The target is a STAS domain-containing protein from Dietzia. The site of interest spans several strands and neighboring loops, with a mix of aromatic and charged side chains.

Target sequence: MKHSLHVLIRVGSHPGPVRVEAEGCLTAASATDLIRIIDHGARLDGCSRVWVDLFSLDHMDLSGVAALKDHARRHQAVAPHLPRLEIFAPTMPRPCDAAVCVHPFAGTDFSVAAVTR

The starting binder is an antibody Fv: VH: DVQLQESGPSLVKPSQTLSLTCSVTGDSVSRGYRSWIRKFPGNRLEYMGYVDSDGYTYYNPSLKSRISITRDTSKNQYYLDLNSVTTEDTATYYCANGWGGYWGQGTLVTVSA VL: DIVLTQSPATLSVTPGNSVSLSCRASQSVDKLLHWYQQKSHESPRLLIKFTDLLMSGIPSRFSGSGSGTDFTLSINSVETEDFGMYFCQQLENNPLTFGGGTKLEIK

The predicted pose of the binder on its target:
């Protein structure tokens, strides 16, 4: 299960930040899926900003992180009325590698859970 | 919920190896990053190192070849070994989740002849 | 190594008053700075992630600010349970480092 992305969305009491926490492997492909979740988070009622915590990733491709940061920058430019998106990425995780990141169990490449705390 | 509990000796003699265990509950020890942090008398904190999900390690250069962090997935535990200790290694030792977000209770280890 | 310098080392305050604790980094850490509280005989407790994100369960009288090299933890209307040690931590670069701490004590 190393080559999968699991996303936890935490929504606190209002108004407040929407916290997006990612675990597993961030690739260019899974970054696209994560962007959709981030955008959805920004439109939740009472959202003051979206912060994306990548410090729980096991593996991280630079292209995936770059895609997220590029998206956040474009979001600020074209939709300044929506909450800010902030991407917090470590430098320590190793890249996703086919030899290290075993392919995911069928139908489990990407998962999302939400909590209200 | 993830819980971390340190265990090991409270007294170690100089030149010996300090060995500590962190028992993890509520999560797999092979997930994420598993780290050790210590707090010296006088409140100085030092990040000692970690083992990542693949079993690769990072060690603070201040500890160089004296430190080893290992894990046992069957027991859901990870370990600190610190070789050739001196009285300057007297500290409270914490295991921590990730980069220091959640800490165990800590265990005081005194290095004394 | 990135050195974090906290000031003051000790801050004496009467409950009800507000305080600010400083953390300065020897080079930019962007916003990758955390604040911890440690009371006697307890492990450190994460108060604030990434400069200004207040953790769940932490009273709203706590707040953080800063960017780059200069960071502040503010406590509005200090309560008796707030006394103890406060540490900052940078997450920009290995080795991860902590500040020397500020002791908040009753005046």
């Amino acid at each position: 299960m190393k080559h999968s992305l699991h996303v936890l969305i935490r929504v606190g009491s209002h108004p407040g930040p929407v916290r997006v926490e990612a675990e597993g492997c961030l690739t260019a492909a899974s970054a696209t899926d994560l962007i959709r979740i981030i955008d959805h988070g920004a439109r939740l009622d009472g959202c003051s900003r979206v912060w994306v915590d990548l410090f729980s990733l096991d593996h991280m491709d630079l292209s995936g992180v770059a895609a997220l940061k590029d998206h956040a920058r474009r979001h600020q430019a074209v939709a300044p009325h929506l909450p800010r998106l902030e991407i917090f990425a470590p430098t320590m995780p190793r890249p996703c590698d086919a030899a290290v990141c075993v392919h995911p169990f069928a139908g489990t490449d990407f998962s999302v859970a939400a909590v209200t705390r | 919920d993830v819980q971390l509990q340190e265990s090991g000796p409270s007294l170690v003699k100089p030149s010996q190896t300090l060995s500590l265990t962190c028992s993890v509950t509520g999560d797999s020890v092979s997930r994420g990053y598993r780290s050790w942090i210590r707090k010296f008398p006088g409140n100085r904190l030092e990040y000692m190192g970690y083992v990542d999900s693949d079993g690769y390690t990072y060690y603070n250069p201040s500890l160089k070849s004296r430190i080893s962090i290992t894990r046992d997935t069957s027991k859901n535990q990870y370990y600190l070994d610190l070789n050739s200790v001196t009285t300057e290694d007297t500290a409270t030792y914490y295991c921590a989740n990730g980069w220091g977000g959640y800490w165990g209770q800590g265990t005081l280890v005194t290095v004394s002849a | 190594d990135i050195v974090l310098t906290q000031s003051p080392a000790t801050l004496s305050v009467t409950p009800g008053n507000s305080v600010s604790l400083s953390c300065r980094a020897s080079q930019s850490v962007d916003k990758l700075l955390h604040w911890y509280q440690q009371k006697s005989h307890e492990s450190p407790r994460l108060l604030i992630k990434f400069t200004d994100l207040l953790m769940s369960g932490i009273p709203s009288r706590f707040s953080g600010s800063g960017s780059g090299t200069d960071f502040t933890l503010s406590i509005n209307s200090v309560e008796t349970e707030d006394f103890g040690m406060y540490f900052c931590q940078q997450l920009e670069n290995n080795p991860l480092t902590f500040g020397g701490g500020t002791k908040l004590e009753i005046k």

Binder residues are marked heavy or light, and all others belong to the target; numbering is sequential along each chain. All structures and binding effects are computed rather than measured, and may be mistaken.

## Candidate 1

Heavy Ser53 hydrogen-bonds to Asp58, and light Lys31 forms a salt bridge with Glu86. What does heavy Ser53Asp/light Lys31Arg do?

It is predicted to weaken binding greatly, and no reliable pose emerges. Arginine preserves the positive charge, so the likelier cause is repulsion between the new aspartate and Asp58.

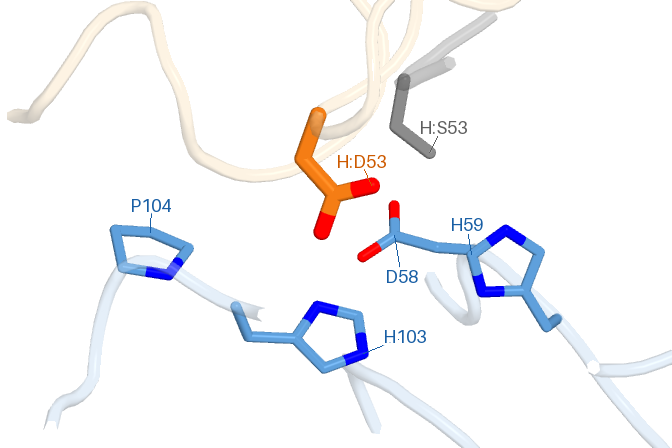
Heavy Ser53Asp near Asp58 and His59, with the old side chain gray, the new one orange and target residues blue. Each close-up shows one of several predicted models, with close polar atoms joined by dashes; only those that persist from model to model count as bonds in the text.

## Candidate 2

Heavy Tyr56 rests against Arg94. Light Leu32, Phe50 and Leu91 surround Phe55, with light Phe50 also reaching Trp51, Asp53 and Phe88. How does heavy Tyr56Ser/light Leu32Tyr/light Phe50Leu/light Leu91Asp fare?

The calculation strongly disfavors it and cannot place the antibody with confidence. Losing a central ring and adding charge probably disrupts this hydrophobic cluster.

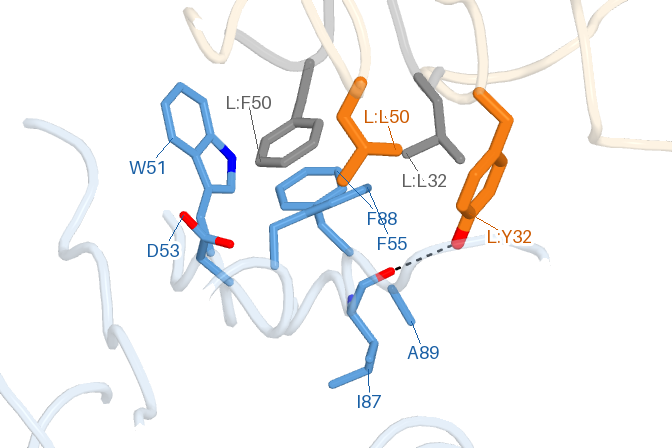
Light Phe50Leu and Leu32Tyr near Trp51, Phe55 and Phe88.

## Candidate 3

Heavy Ser53 binds Asp58, while heavy Trp99 lies against Phe55 and Met92 and hydrogen-bonds to the Phe55 backbone. What follows from heavy Ser53Gly/Trp99Pro?

The modelled interface deteriorates. Glycine holds Asp58 through its backbone, but proline makes no lasting contact, suggesting that the lost ring matters.

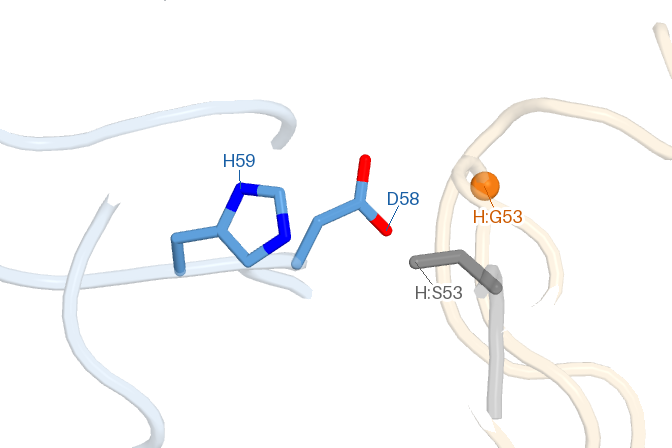
Heavy Ser53Gly beside Asp58 and His59.

## Candidate 4

Heavy Tyr33 leans on Pro93, and light Glu92 only grazes Thr91. How does heavy Tyr33His/light Glu92Asn compare?

It is a better predicted binder and becomes the working design. Histidine settles against Ser56, and asparagine makes a backbone hydrogen bond to Thr91. Either may explain the gain, which comes despite heavy Asp52 and Asp54 now lying near the like-charged Asp58.

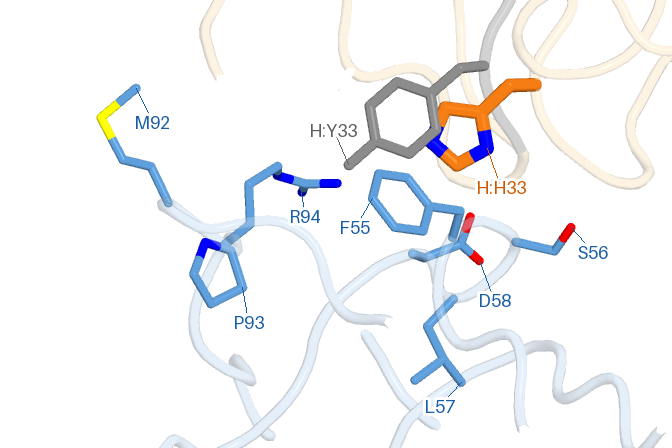
Heavy Tyr33His near Ser56 and Pro93.

## Candidate 5

Heavy Ser53 hydrogen-bonds to Asp58, and light Leu32, Phe50 and Leu91 still enclose Phe55. What happens with heavy Ser53Asn/light Leu32Ile/light Phe50Val/light Leu91Met?

Predicted binding weakens sharply, leaving no dependable pose. The light substitutions are all hydrophobic, but valine probably cannot cover the surface that phenylalanine did.

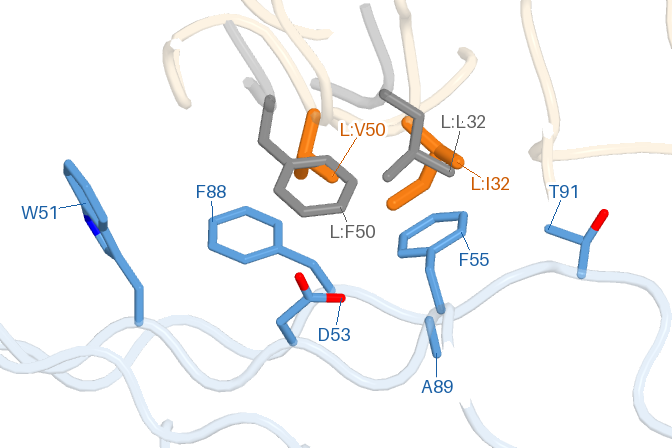
Light Phe50Val and Leu32Ile near Trp51, Phe55 and Phe88.

## Candidate 6

Heavy Asp54, close to Asp58, bonds with His59 and Arg94. Light Leu53 covers Pro17, Arg19 and Trp51, light Ser56 brushes Arg19 and Arg117, and light Asn92 holds Thr91. Where does heavy Asp54Tyr/light Leu53Val/light Ser56Gln/light Asn92Thr lead?

It is predicted to destabilize the complex. Tyrosine touches Met1, Cys25, Asp58 and His59 but gives up the polar bonds. Valine reaches only Trp51, glutamine finds no steady partner, and threonine keeps the Thr91 bond. The losses seem to outweigh the new packing.

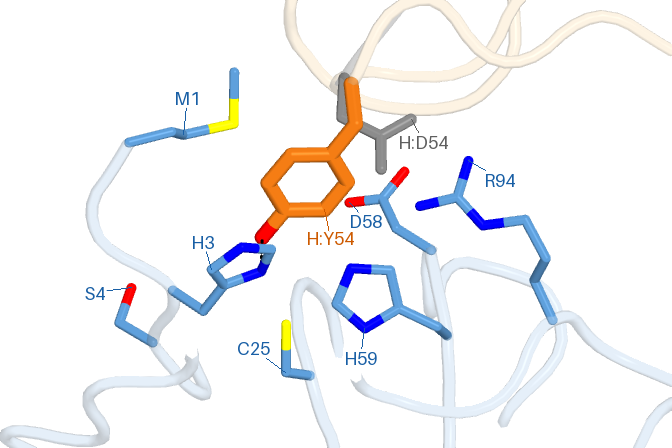
Heavy Asp54Tyr among Met1, Cys25, Asp58 and His59.

## Candidate 7

Heavy Asp52 pairs with Arg94 but sits near Asp58, and light Asn92 has a backbone bond to Thr91. What comes of heavy Asp52Asn/light Asn92Gln?

The pair is predicted to strengthen binding, and both substitutions join the working design. Asparagine packs against Asp58, while glutamine adds a side-chain hydrogen bond to Thr91. Less repulsion and the added bond plausibly repay the lost salt bridge.

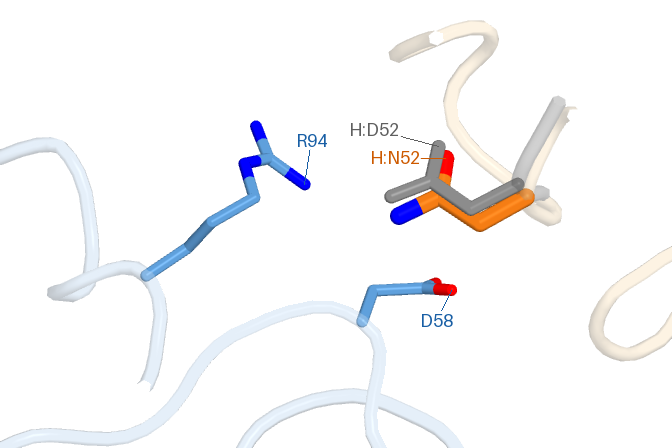
Heavy Asp52Asn near Asp58 and Arg94.

## Candidate 8

Heavy His33 contacts Ser56, and heavy Tyr56 contacts Arg94. What is the effect of heavy His33Leu/Tyr56Trp?

This is a poorer predicted binder. Tryptophan still meets Arg94, but leucine leaves Ser56 and scarcely reaches Phe55. A polar side chain may suit that spot better.

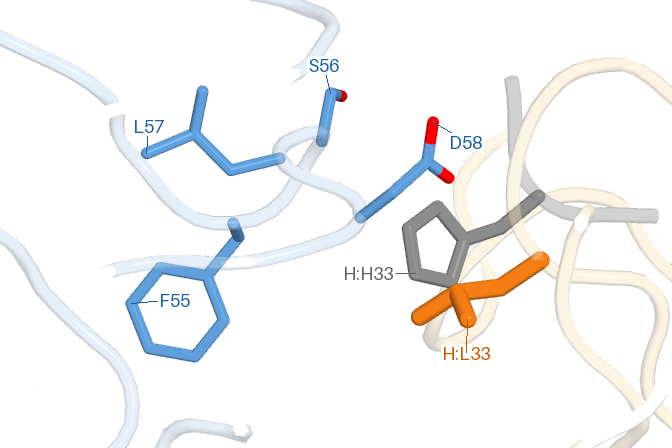
Heavy His33Leu near Phe55 and Ser56.

## Candidate 9

Light Leu53 spans Pro17, Arg19 and Trp51, and light Leu91 touches Phe55. How does the complex respond to light Leu53Tyr/Leu91Glu?

The calculation disfavors the change. Both new residues keep the old partners, but heavy Trp99 loses its hold on Phe55. A charge at the hydrophobic cluster may be unsettling its neighbors.

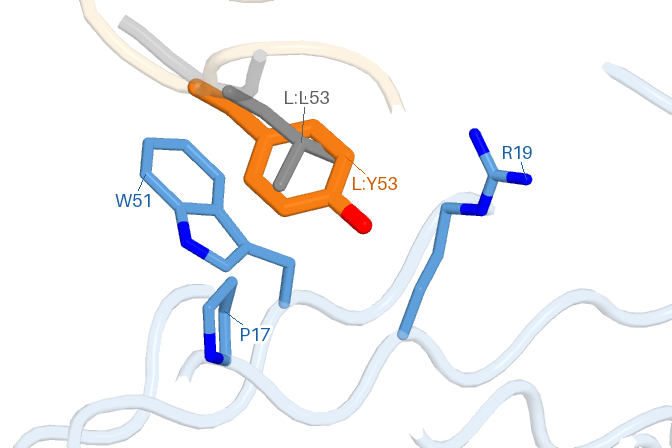
Light Leu53Tyr against Pro17, Arg19 and Trp51.

## Candidate 10

Heavy Ser53 bonds to Asp58 through backbone and side chain, while heavy Tyr56 lies along Arg94. What does heavy Ser53Thr/Tyr56Asp bring?

Binding is predicted to weaken. Threonine preserves both bonds, and aspartate forms a salt bridge with Arg94, but heavy Asp54 loses its own. The bridge apparently just changes hands, while the tyrosine packing disappears.

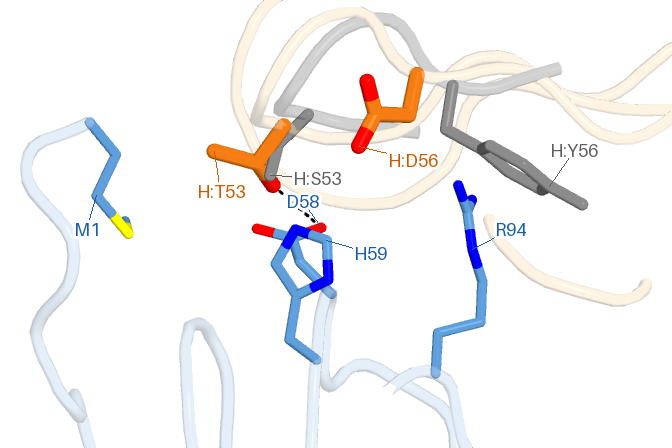
Heavy Ser53Thr and Tyr56Asp near Asp58, His59 and Arg94.

## Candidate 11

Heavy Ser53 and Asp54 flank Asp58, heavy Asp54 and Tyr56 engage Arg94, and heavy Trp99 grips Phe55. How does heavy Ser53Gly/Asp54Ser/Tyr56Glu/Trp99Tyr turn out?

The modelled interface improves, and all four are carried forward. Glycine keeps the backbone bond to Asp58, and serine replaces repulsion with hydrogen bonds to it. Glutamate, longer than aspartate, bonds to His59 and packs against both His59 and Arg94. Tyrosine keeps a ring on Phe55, and heavy Thr57 gains a backbone bond to Arg94. A better polar fit seems likely, though no single substitution can be credited.

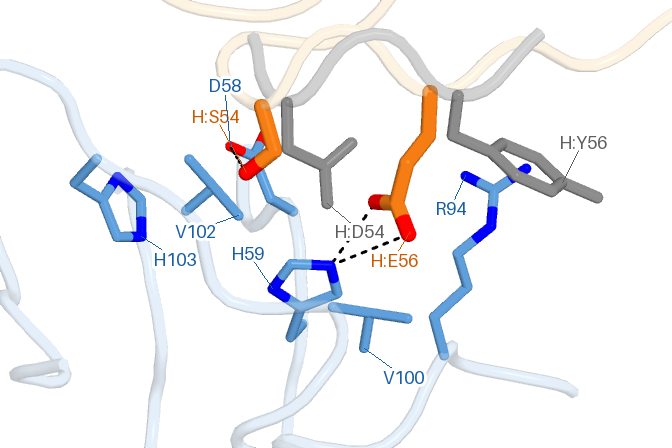
Heavy Asp54Ser and Tyr56Glu near Asp58, His59 and Arg94.

## Candidate 12

Neither heavy Val29 nor light Leu96 steadily touches the target. What does heavy Val29Ile/light Leu96Val change?

Predicted binding is about the same, so the working design stands. Both remain out of contact, and small gains elsewhere, including a bond from heavy His33 to the Leu57 backbone, seem to count for little.

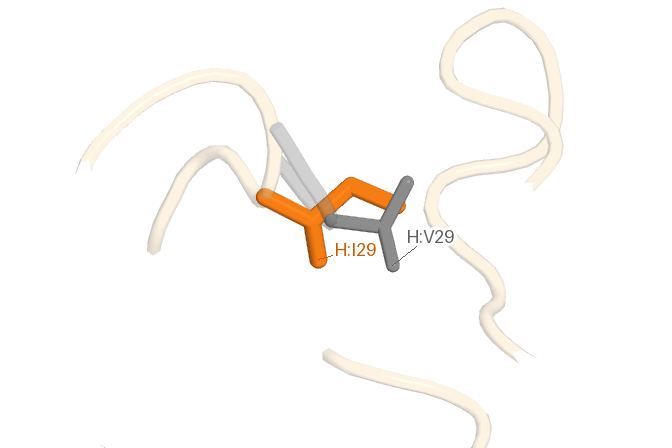
Heavy Val29Ile, with no target residue close enough to show.

## Candidate 13

Heavy His33 meets Ser56, heavy Ser54 bonds to Asp58, light Leu32 touches Phe55 and Phe88, and light Asp52 pairs with Arg49 beside Trp51. What results from heavy His33Gln/heavy Ser54Val/light Leu32Val/light Asp52Trp?

The set is predicted to destabilize the complex. Glutamine keeps Ser56 and bonds to the Leu57 backbone. However, heavy Val54 loses the Asp58 bonds, light Val32 misses Phe88, and tryptophan trades the salt bridge for packing. Any of these losses could contribute.

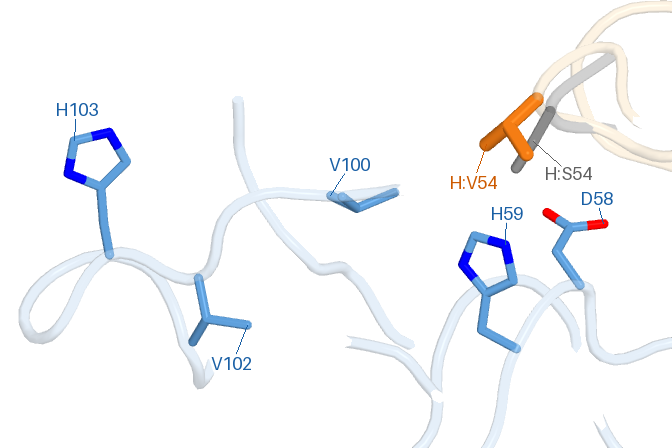
Heavy Ser54Val near Asp58, His59 and Val100.

## Candidate 14

Heavy Tyr99 rests on Phe55, and light Phe50 spans Trp51, Asp53, Phe55 and Phe88. How does heavy Tyr99Arg/light Phe50Pro perform?

It is a far poorer predicted binder. Arginine retains Phe55 and bonds to its backbone, but proline reaches only Phe88, and heavy Thr57 lets go of Arg94. Removing light Phe50 is again the main suspect, although it is never changed alone.

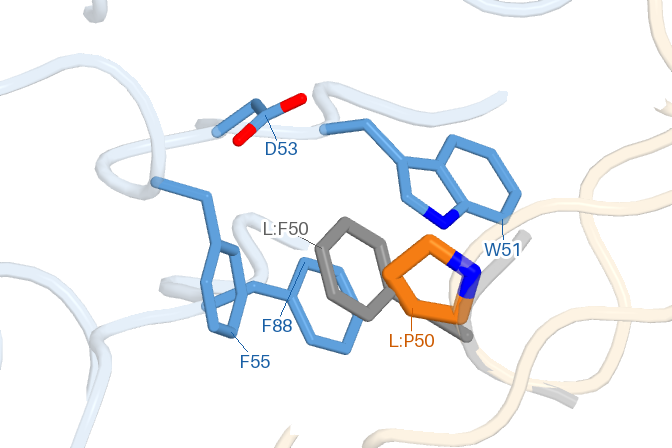
Light Phe50Pro near Trp51, Asp53, Phe55 and Phe88.

## Candidate 15

Heavy Tyr50 hydrogen-bonds to Arg94, and light Leu32 contacts Phe55 and Phe88. What about heavy Tyr50Asn/light Leu32Ile?

The modelled interface is about as good as before, and the working design is kept. Isoleucine retains both partners, while asparagine loses Arg94. New bonds from heavy His33 and Tyr99 to the target backbone may compensate.

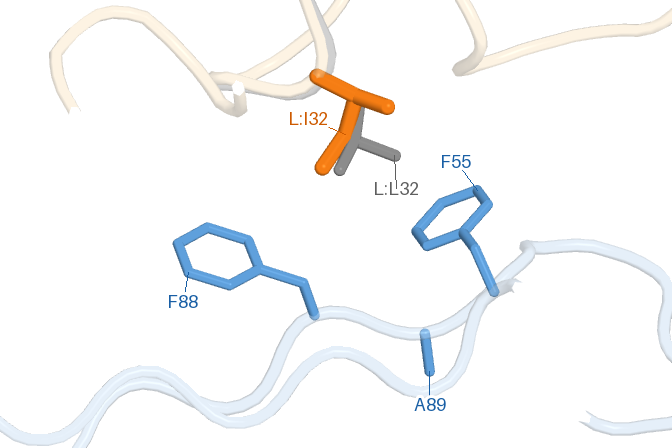
Light Leu32Ile beside Phe55 and Phe88.

## The resulting design

The best design is candidate 11, a far better predicted binder than the start, with a confidently modelled interface. It carries heavy Tyr33His/Asp52Asn/Ser53Gly/Asp54Ser/Tyr56Glu/Trp99Tyr and light Glu92Gln.

Its sequence: VH: DVQLQESGPSLVKPSQTLSLTCSVTGDSVSRGHRSWIRKFPGNRLEYMGYVNGSGETYYNPSLKSRISITRDTSKNQYYLDLNSVTTEDTATYYCANGYGGYWGQGTLVTVSA VL: DIVLTQSPATLSVTPGNSVSLSCRASQSVDKLLHWYQQKSHESPRLLIKFTDLLMSGIPSRFSGSGSGTDFTLSINSVETEDFGMYFCQQLQNNPLTFGGGTKLEIK

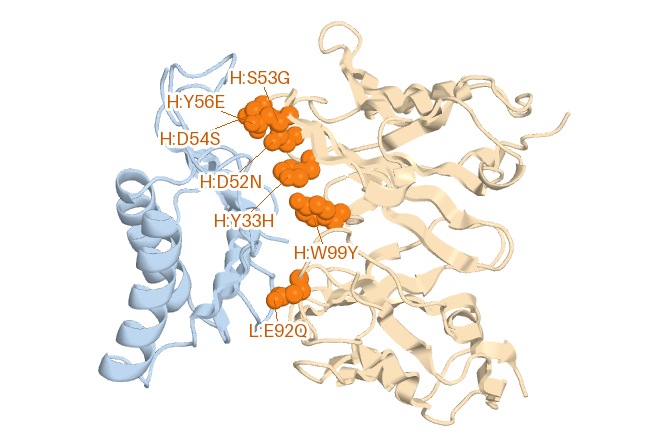
The final complex, with the target pale blue, the binder pale orange and side chains that differ from the start as orange spheres.

## What the target wants

The predictions favor a hydrophobic cluster over Trp51, Phe55 and Phe88: phenylalanine at light 50, leucine at light 53 and 91, leucine or isoleucine at light 32, and an aromatic ring at heavy 99. Salt bridges persist around it, from light Lys49 to Asp53, light Asp52 to Arg49 and heavy Arg31 to Glu23.

Around Asp58, they favor small, neutral residues at heavy 52 to 54, with glutamate at heavy 56 reaching His59 and Arg94. Polar side chains also suit heavy 33, against Ser56, and light 92, against Thr91.

Since substitutions come in groups, the warnings are inferences too. The predictions argue against shrinking light Phe50, putting an acid at light 91, crowding Asp58 with negative charge, and trading polar bonds at heavy 54 for hydrophobic packing.